Student: The target is the anti-sigma factor antagonist from Rhizocola hellebori: MYVEAAIQAAHTASVRIVGELTFESVAEAREQLRALIDAGCRHLVVDIGRLDFCDSTGLGLLLQLRAELIDGAGCLELRGAHGQPRRILDITGAHILFTAAERHRTTSPATSSGRMGVGSH

The starting nanobody, numbered sequentially, is: DVQLQESGGGSVQAGGSLTLSCTASGLDFSSWTMGWYRQAPGKERELIATILPGGSRIYKDSVQGRFIITRDNTGDNTKSTVTLQMNRLKPEDTAVYYCNTRRSGGGNETWGQGTRVTVSS

Structure prediction before any mutation:
Amino acid sequence: MYVEAAIQAAHTASVRIVGELTFESVAEAREQLRALIDAGCRHLVVDIGRLDFCDSTGLGLLLQLRAELIDGAGCLELRGAHGQPRRILDITGAHILFTAAERHRTTSPATSSGRMGVGSH
Amino acid sequence: DVQLQESGGGSVQAGGSLTLSCTASGLDFSSWTMGWYRQAPGKERELIATILPGGSRIYKDSVQGRFIITRDNTGDNTKSTVTLQMNRLKPEDTAVYYCNTRRSGGGNETWGQGTRVTVSS
């Protein structure tokens, strides 16, 4: 398991989790995501498109950090869920918590590099 | 008490390189996060690079691949030096650069006094 993180704006960061997010591997992901939150990032975009496996500890980390970000008027978005991690999100009903990117208006497509989740306008 | 000393700022032409150094003293820093922020006139201070106690490094997108943060661990850990190697500098990198250290898991945060970097076109 390995994590790629980058700060994209003063309060926005992107994170890609590759491999497995489990009891044995969660500590590195926690450390990096925690550091971003501590540094003032409130909008975390977490790409799990290359995450092959997630156990309850891994899901628990994501839920815990999402709850903390919501308390601070931020959010955690998940993108690219597939395979076993998608099935865990579906079975637990957790996918609902990560899919709500609230957009209340027709949005301009002027967003730069990321058209990623910003398209959820 | 924790003290931070930055050095290495100055003026260079676009495309040049500079190395910033920050030495933290006064405590055992093995569990502390260290990093570099910058502030251009009229802008918020922004995190540009950080190195975690576990050795993971996180960069702002616009400096990734050009800037390299490293940490020198002396034998007794009562001093810790973090270095920011800045390559292929652009006029947009002109700012006051601040070293920061923060205890892992939250708590105290200490800032350096700042070192000015000016990049001429």

Tutor: Every structure and outcome here is a computational prediction, and none is an assay measurement.

Student: Does mutating the binder's Thr33 to Asn and Leu52 to Val give better affinity than the starting design has?

Tutor: Yes, better predicted affinity. In CDR2, Leu52 lies against the target's helical Glu31, Gln32 and Ala35. The smaller Val keeps only Glu31, which the binder's Pro53 now also meets. In CDR1, Thr33 has no lasting contact, while Asn grazes the target's Ala35 and Asp38. Less bulk may help the loop settle, but neither mutation can take sole credit. This variant becomes the incumbent.

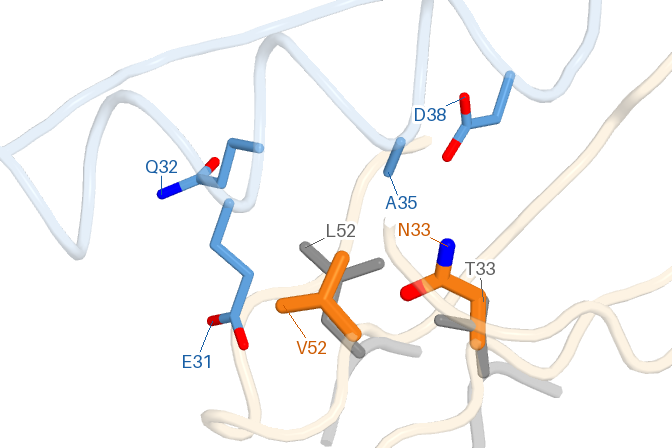
Leu52 to Val and Thr33 to Asn near the target's Glu31, Gln32, Ala35 and Asp38, with old side chains gray, new ones orange and target residues blue. The close-ups each come from a single predicted structure, whose polar contacts are dashed; the text goes by what most predictions agree on, which may be fewer bonds.

Student: Do Gly54 to Asn and Gly105 to Arg make the binder stick better?

Tutor: No, predicted binding is far worse. In the incumbent, the backbones of Gly54 in CDR2 and Gly105 in CDR3 hydrogen-bond to the target's Glu31 and Asp38, respectively. The variant has no reliable placement. Glycine allows turns that other residues resist, so either replacement might disturb its loop.

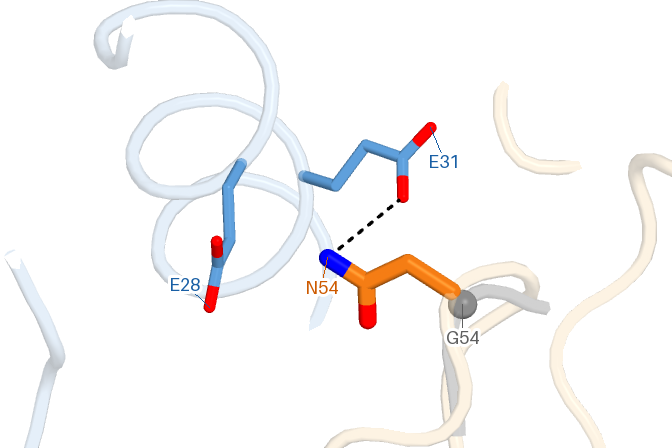
Gly54 to Asn near the target's Glu28 and Glu31.

Student: Is a variant with Arg57 to Lys and Ser104 to Val worth synthesizing for tighter binding?

Tutor: No, it is expected to bind far worse, and it finds no convincing pose. Arg57 in CDR2 has no steady hold on the target, and Ser104 in CDR3 only brushes the target's Arg34 and Asp38. Such faint contacts don't explain the loss.

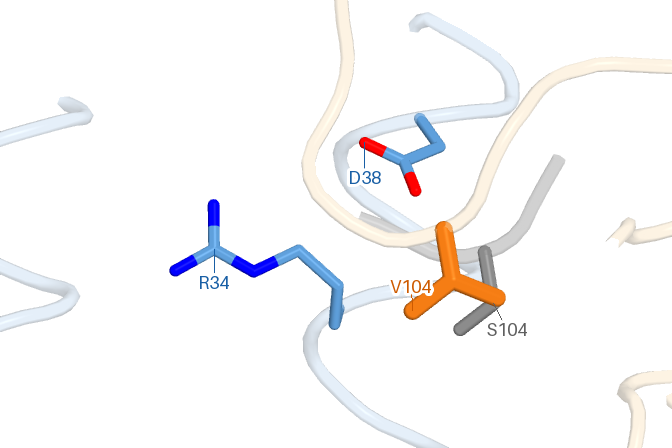
Ser104 to Val near the target's Arg34 and Asp38.

Student: Should I worry that Ile58 to Arg and Tyr59 to Val might wreck binding?

Tutor: Yes, binding is predicted to worsen sharply, with no dependable pose. In CDR2, Ile58 rests on the target's Ala5, Ile7, Gln32 and Leu36, between strand and helix, while Tyr59 pairs backbone to backbone with the target's Ile7. Putting a charge in that largely greasy patch is a plausible cause, though Val may contribute.

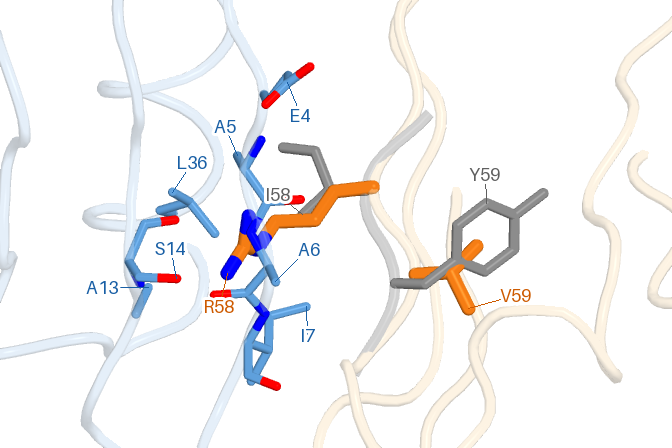
Ile58 to Arg and Tyr59 to Val, overlaid on the earlier pose near the target's Ala5, Ile7 and Leu36.

Student: With Arg57 to Lys and Gly105 to Arg, does the binder hold less well than the incumbent?

Tutor: Yes, much less well in the prediction. Position 57 stays out of steady contact. Position 105 gives up its backbone hydrogen bond to the target's Asp38 and brings a positive charge near the target's Arg34. The lost bond and likely repulsion make Arg105 the stronger suspect.

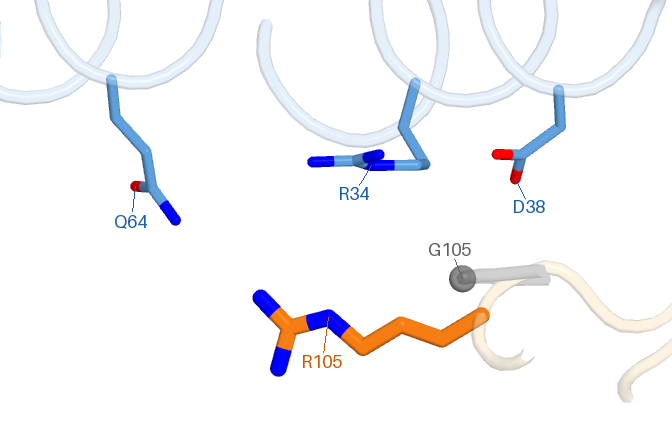
Gly105 to Arg near the target's Arg34, Asp38 and Gln64.

Student: Do Asn33 to Ser and Val52 to Ser give better affinity?

Tutor: Yes, computed affinity improves, and the binder shifts position. Ser33 grazes the target's Gln32 instead of Ala35 and Asp38. Position 52 trades packing on the target's Glu31 for a hydrogen bond to Glu28. The binder's Ser56 releases its hydrogen bond to the target's Gln32 and bonds to Glu28 and the Val3 backbone, while its Pro53 and Gly54 lose their hold on the target's Glu31. Small hydroxyl side chains seem to suit this acidic spot. This is the new incumbent.

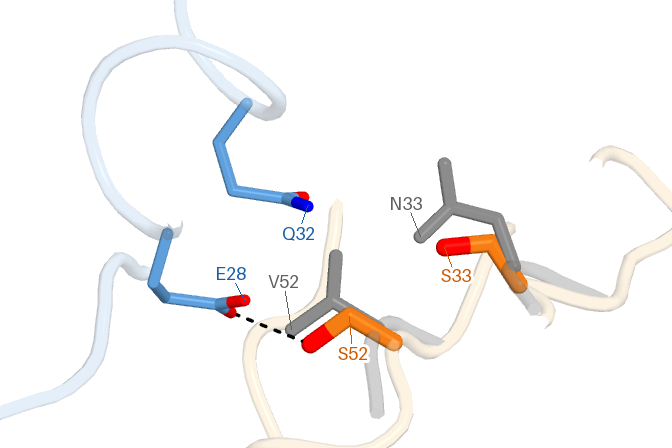
Val52 to Ser and Asn33 to Ser near the target's Glu28 and Gln32, with the old binder overlaid on the new pose.

Student: Would Ser52 to Arg and Ser56 to His make it stick better?

Tutor: No, modelled binding is far worse, and no trustworthy pose emerges. Both serines hydrogen-bond to the target's Glu28, and Ser56 also nestles against the target's Val3 and Gln32. Arg could complement the acid, but these larger side chains may simply not fit.

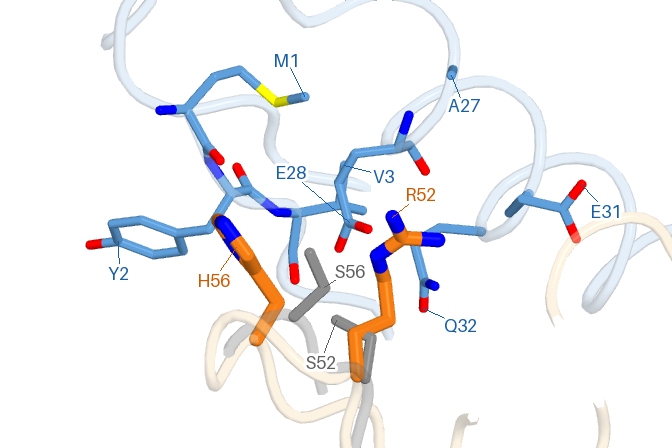
Ser56 to His and Ser52 to Arg, overlaid on the earlier pose near the target's Val3, Glu28 and Gln32.

Student: Is it worth making Ser52 to Pro, Gly55 to Ala, Arg57 to Phe and Gly106 to Glu together?

Tutor: No, the prediction is far poorer binding, with no settled placement. In the incumbent, Arg57 now pairs its backbone with the target's Val3 and Ala5, while Gly55 and Gly106 skim the target's Tyr2 and Glu31, respectively. Pro removes the hydroxyl serving the target's Glu28, and Glu106 might repel the target's Glu31, but the causes can't be separated.

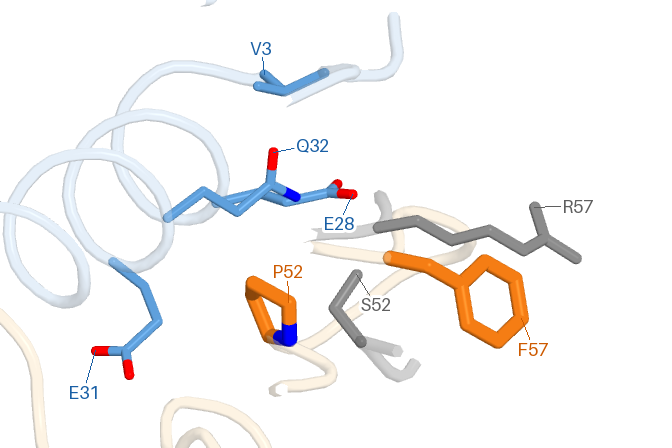
Ser52 to Pro and Arg57 to Phe near the target's Val3, Glu28, Glu31 and Gln32.

Student: Could Ile58 to Leu and Tyr59 to Phe wreck binding?

Tutor: They are predicted to weaken it. Phe59 keeps Tyr's backbone pairing with the target's Ala5 and Ile7. Ile58 touches the target's Ile7 and Leu36, whereas Leu reaches only Leu36. Shape therefore seems to matter as well as greasiness, although losing Tyr's hydroxyl could also count.

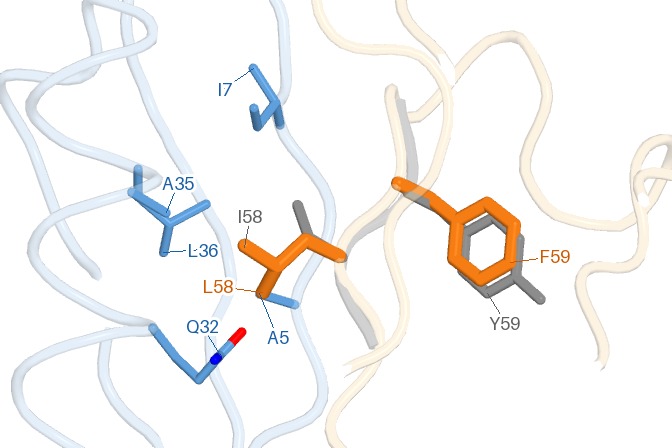
Ile58 to Leu and Tyr59 to Phe near the target's Ala5, Ile7 and Leu36.

Student: Does a variant with Trp32 to Tyr, Gly54 to Asn, Arg57 to Lys and Tyr59 to Trp bind less well?

Tutor: No, it is predicted to bind better, and becomes the incumbent. Trp59 keeps the backbone pairing and adds packing on the target's Glu4, Ala5 and Ala6, as suits a broad ring over a strand. Asn54 leans on the target's Glu28, which Gly only grazed. Lys57 preserves Arg's backbone bonds, and the binder's position 32 in CDR1 still has no steady contact. Elsewhere, the binder's Ser33 and Ile58 engage the target's Gln32, and its Arg102 packs against the target's Glu31.

No mutation is isolated. Asn54 and Lys57 also appear in earlier losing variants, so their partners or the pose probably matter.

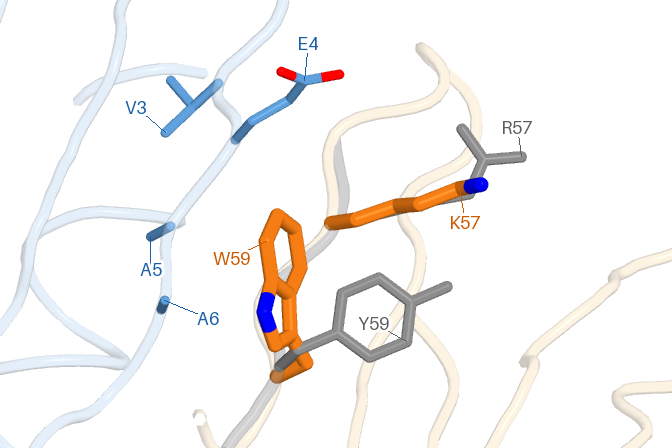
Tyr59 to Trp and Arg57 to Lys beside the target's Val3, Glu4, Ala5 and Ala6.

Student: Do Ser52 to Ile and Arg102 to Leu improve affinity?

Tutor: No, predicted affinity is far poorer, and the pose is uncertain. Ser52 hydrogen-bonds to the target's Glu28, and Arg102 in CDR3 forms salt bridges with the target's Glu31 and Asp38. Hydrocarbon side chains can do neither, which probably leaves this acidic face poorly matched.

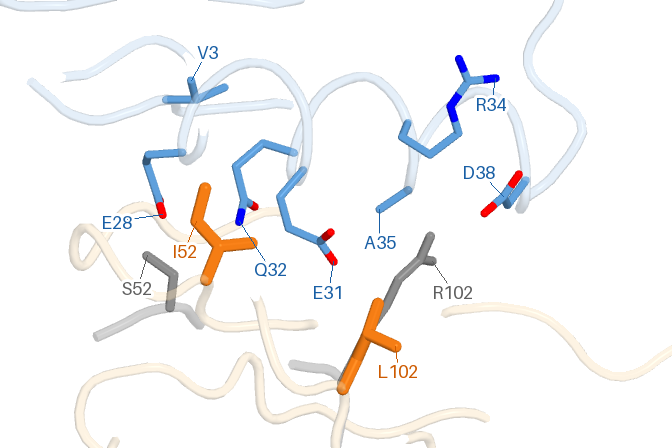
Arg102 to Leu and Ser52 to Ile, overlaid on the earlier pose near the target's Glu28, Glu31 and Asp38.

Student: Do Ser56 to Tyr and Gly106 to Lys help it stick?

Tutor: No, computed binding falls steeply, leaving no credible pose. Gly106 only skims the target's Glu31, but Ser56 sits snugly among the target's Val3, Glu28 and Gln32. Tyr also has a hydroxyl, yet its ring probably holds it too far out to make the same bonds.

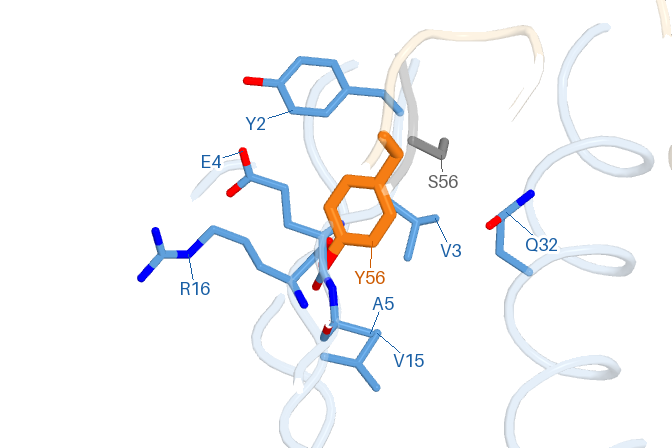
Ser56 to Tyr, overlaid on the earlier pose near the target's Val3, Ala5 and Gln32.

Student: Is Ser56 to Ile with Trp59 to Tyr worth synthesizing?

Tutor: No, it is expected to bind far worse. The binder shifts, and Ile56 lies on the target's Glu31, Gln32 and Ala35, abandoning Ser's hydrogen bonds. Tyr59 loses Trp's packing and pairs only with the target's Ile7. The binder's Ser52 and Asn54 leave the target's Glu28, and new contacts, such as binder Thr50 on target Ala39, apparently don't compensate. Since earlier incumbents carry Tyr59, Ile56 is the likelier cause.

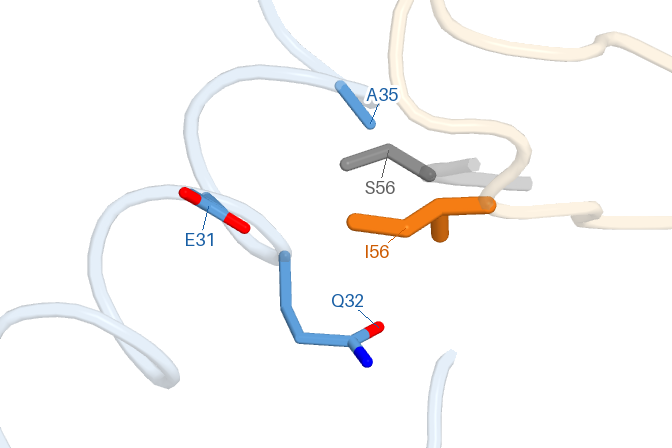
Ser56 to Ile near the target's Glu31, Gln32 and Ala35, with the old binder overlaid on the new pose.

Student: Should I worry about Ser56 to Arg with Arg103 to Ile?

Tutor: Yes, binding is predicted to be much weaker, and the binder can't be placed with confidence. Arg103 in CDR3 only brushes the target's Glu31, so suspicion falls more on losing Ser56's bonds to the target's Val3 and Glu28. Favorable charge may not make up for excess bulk.

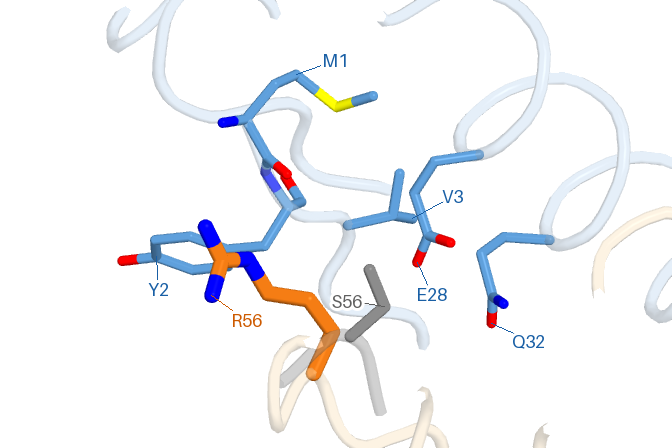
Ser56 to Arg, overlaid on the earlier pose near the target's Val3, Glu28 and Gln32.

Student: Do Ser56 to Ile, Lys57 to Arg, Trp59 to Tyr and Gly105 to Arg together bind less well?

Tutor: Yes, far less well in the prediction. The pose shifts, with Ile56 again on the target's Glu31, Gln32 and Ala35. Arg57 loses Lys's backbone pairing, and Tyr59 pairs only with the target's Ile7. Where Gly105 grazed the target's Glu31, Arg forms a salt bridge with Glu68. That apparently cannot offset the reduced strand pairing and the loss of contacts with the target's Glu28.

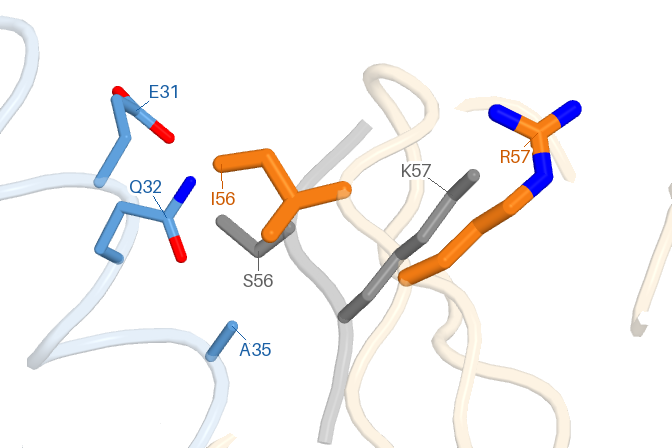
Ser56 to Ile and Lys57 to Arg near the target's Glu31, Gln32 and Ala35, with the old binder overlaid on the new pose.

Student: Which design comes out best, and what does this target want?

Tutor: The incumbent, with Tyr32, Ser33, Ser52, Asn54, Lys57 and Trp59, has a confidently modelled interface and is predicted to bind far better than the start: DVQLQESGGGSVQAGGSLTLSCTASGLDFSSYSMGWYRQAPGKERELIATISPNGSKIWKDSVQGRFIITRDNTGDNTKSTVTLQMNRLKPEDTAVYYCNTRRSGGGNETWGQGTRVTVSS

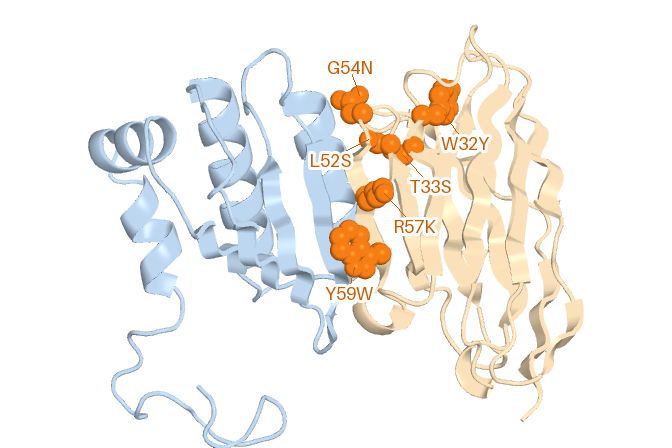
The final complex, with the target pale blue, the binder pale orange and side chains that differ from the start as orange spheres.

Tutor: The predictions favor a binder whose Lys57, Trp59 and Asp61 pair backbones with the target's strand from Val3 to Ile7. They favor a broad ring at binder position 59, Ile58 against the target's Ile7 and Leu36, and framework Leu47 on that same Ile7.

Along the target's helix they favor polar partners: Ser52, Ser56 and Asn54 for its Glu28, Ser33 for its Gln32, and a positive Arg102 for its Glu31 and Asp38.

They disfavor variants that enlarge the binder's Ser56, replace Ser52, put Arg or Leu at 58, remove the charge at 102 or put Arg at 105. Each of those mutations comes with others, so these warnings are inferences.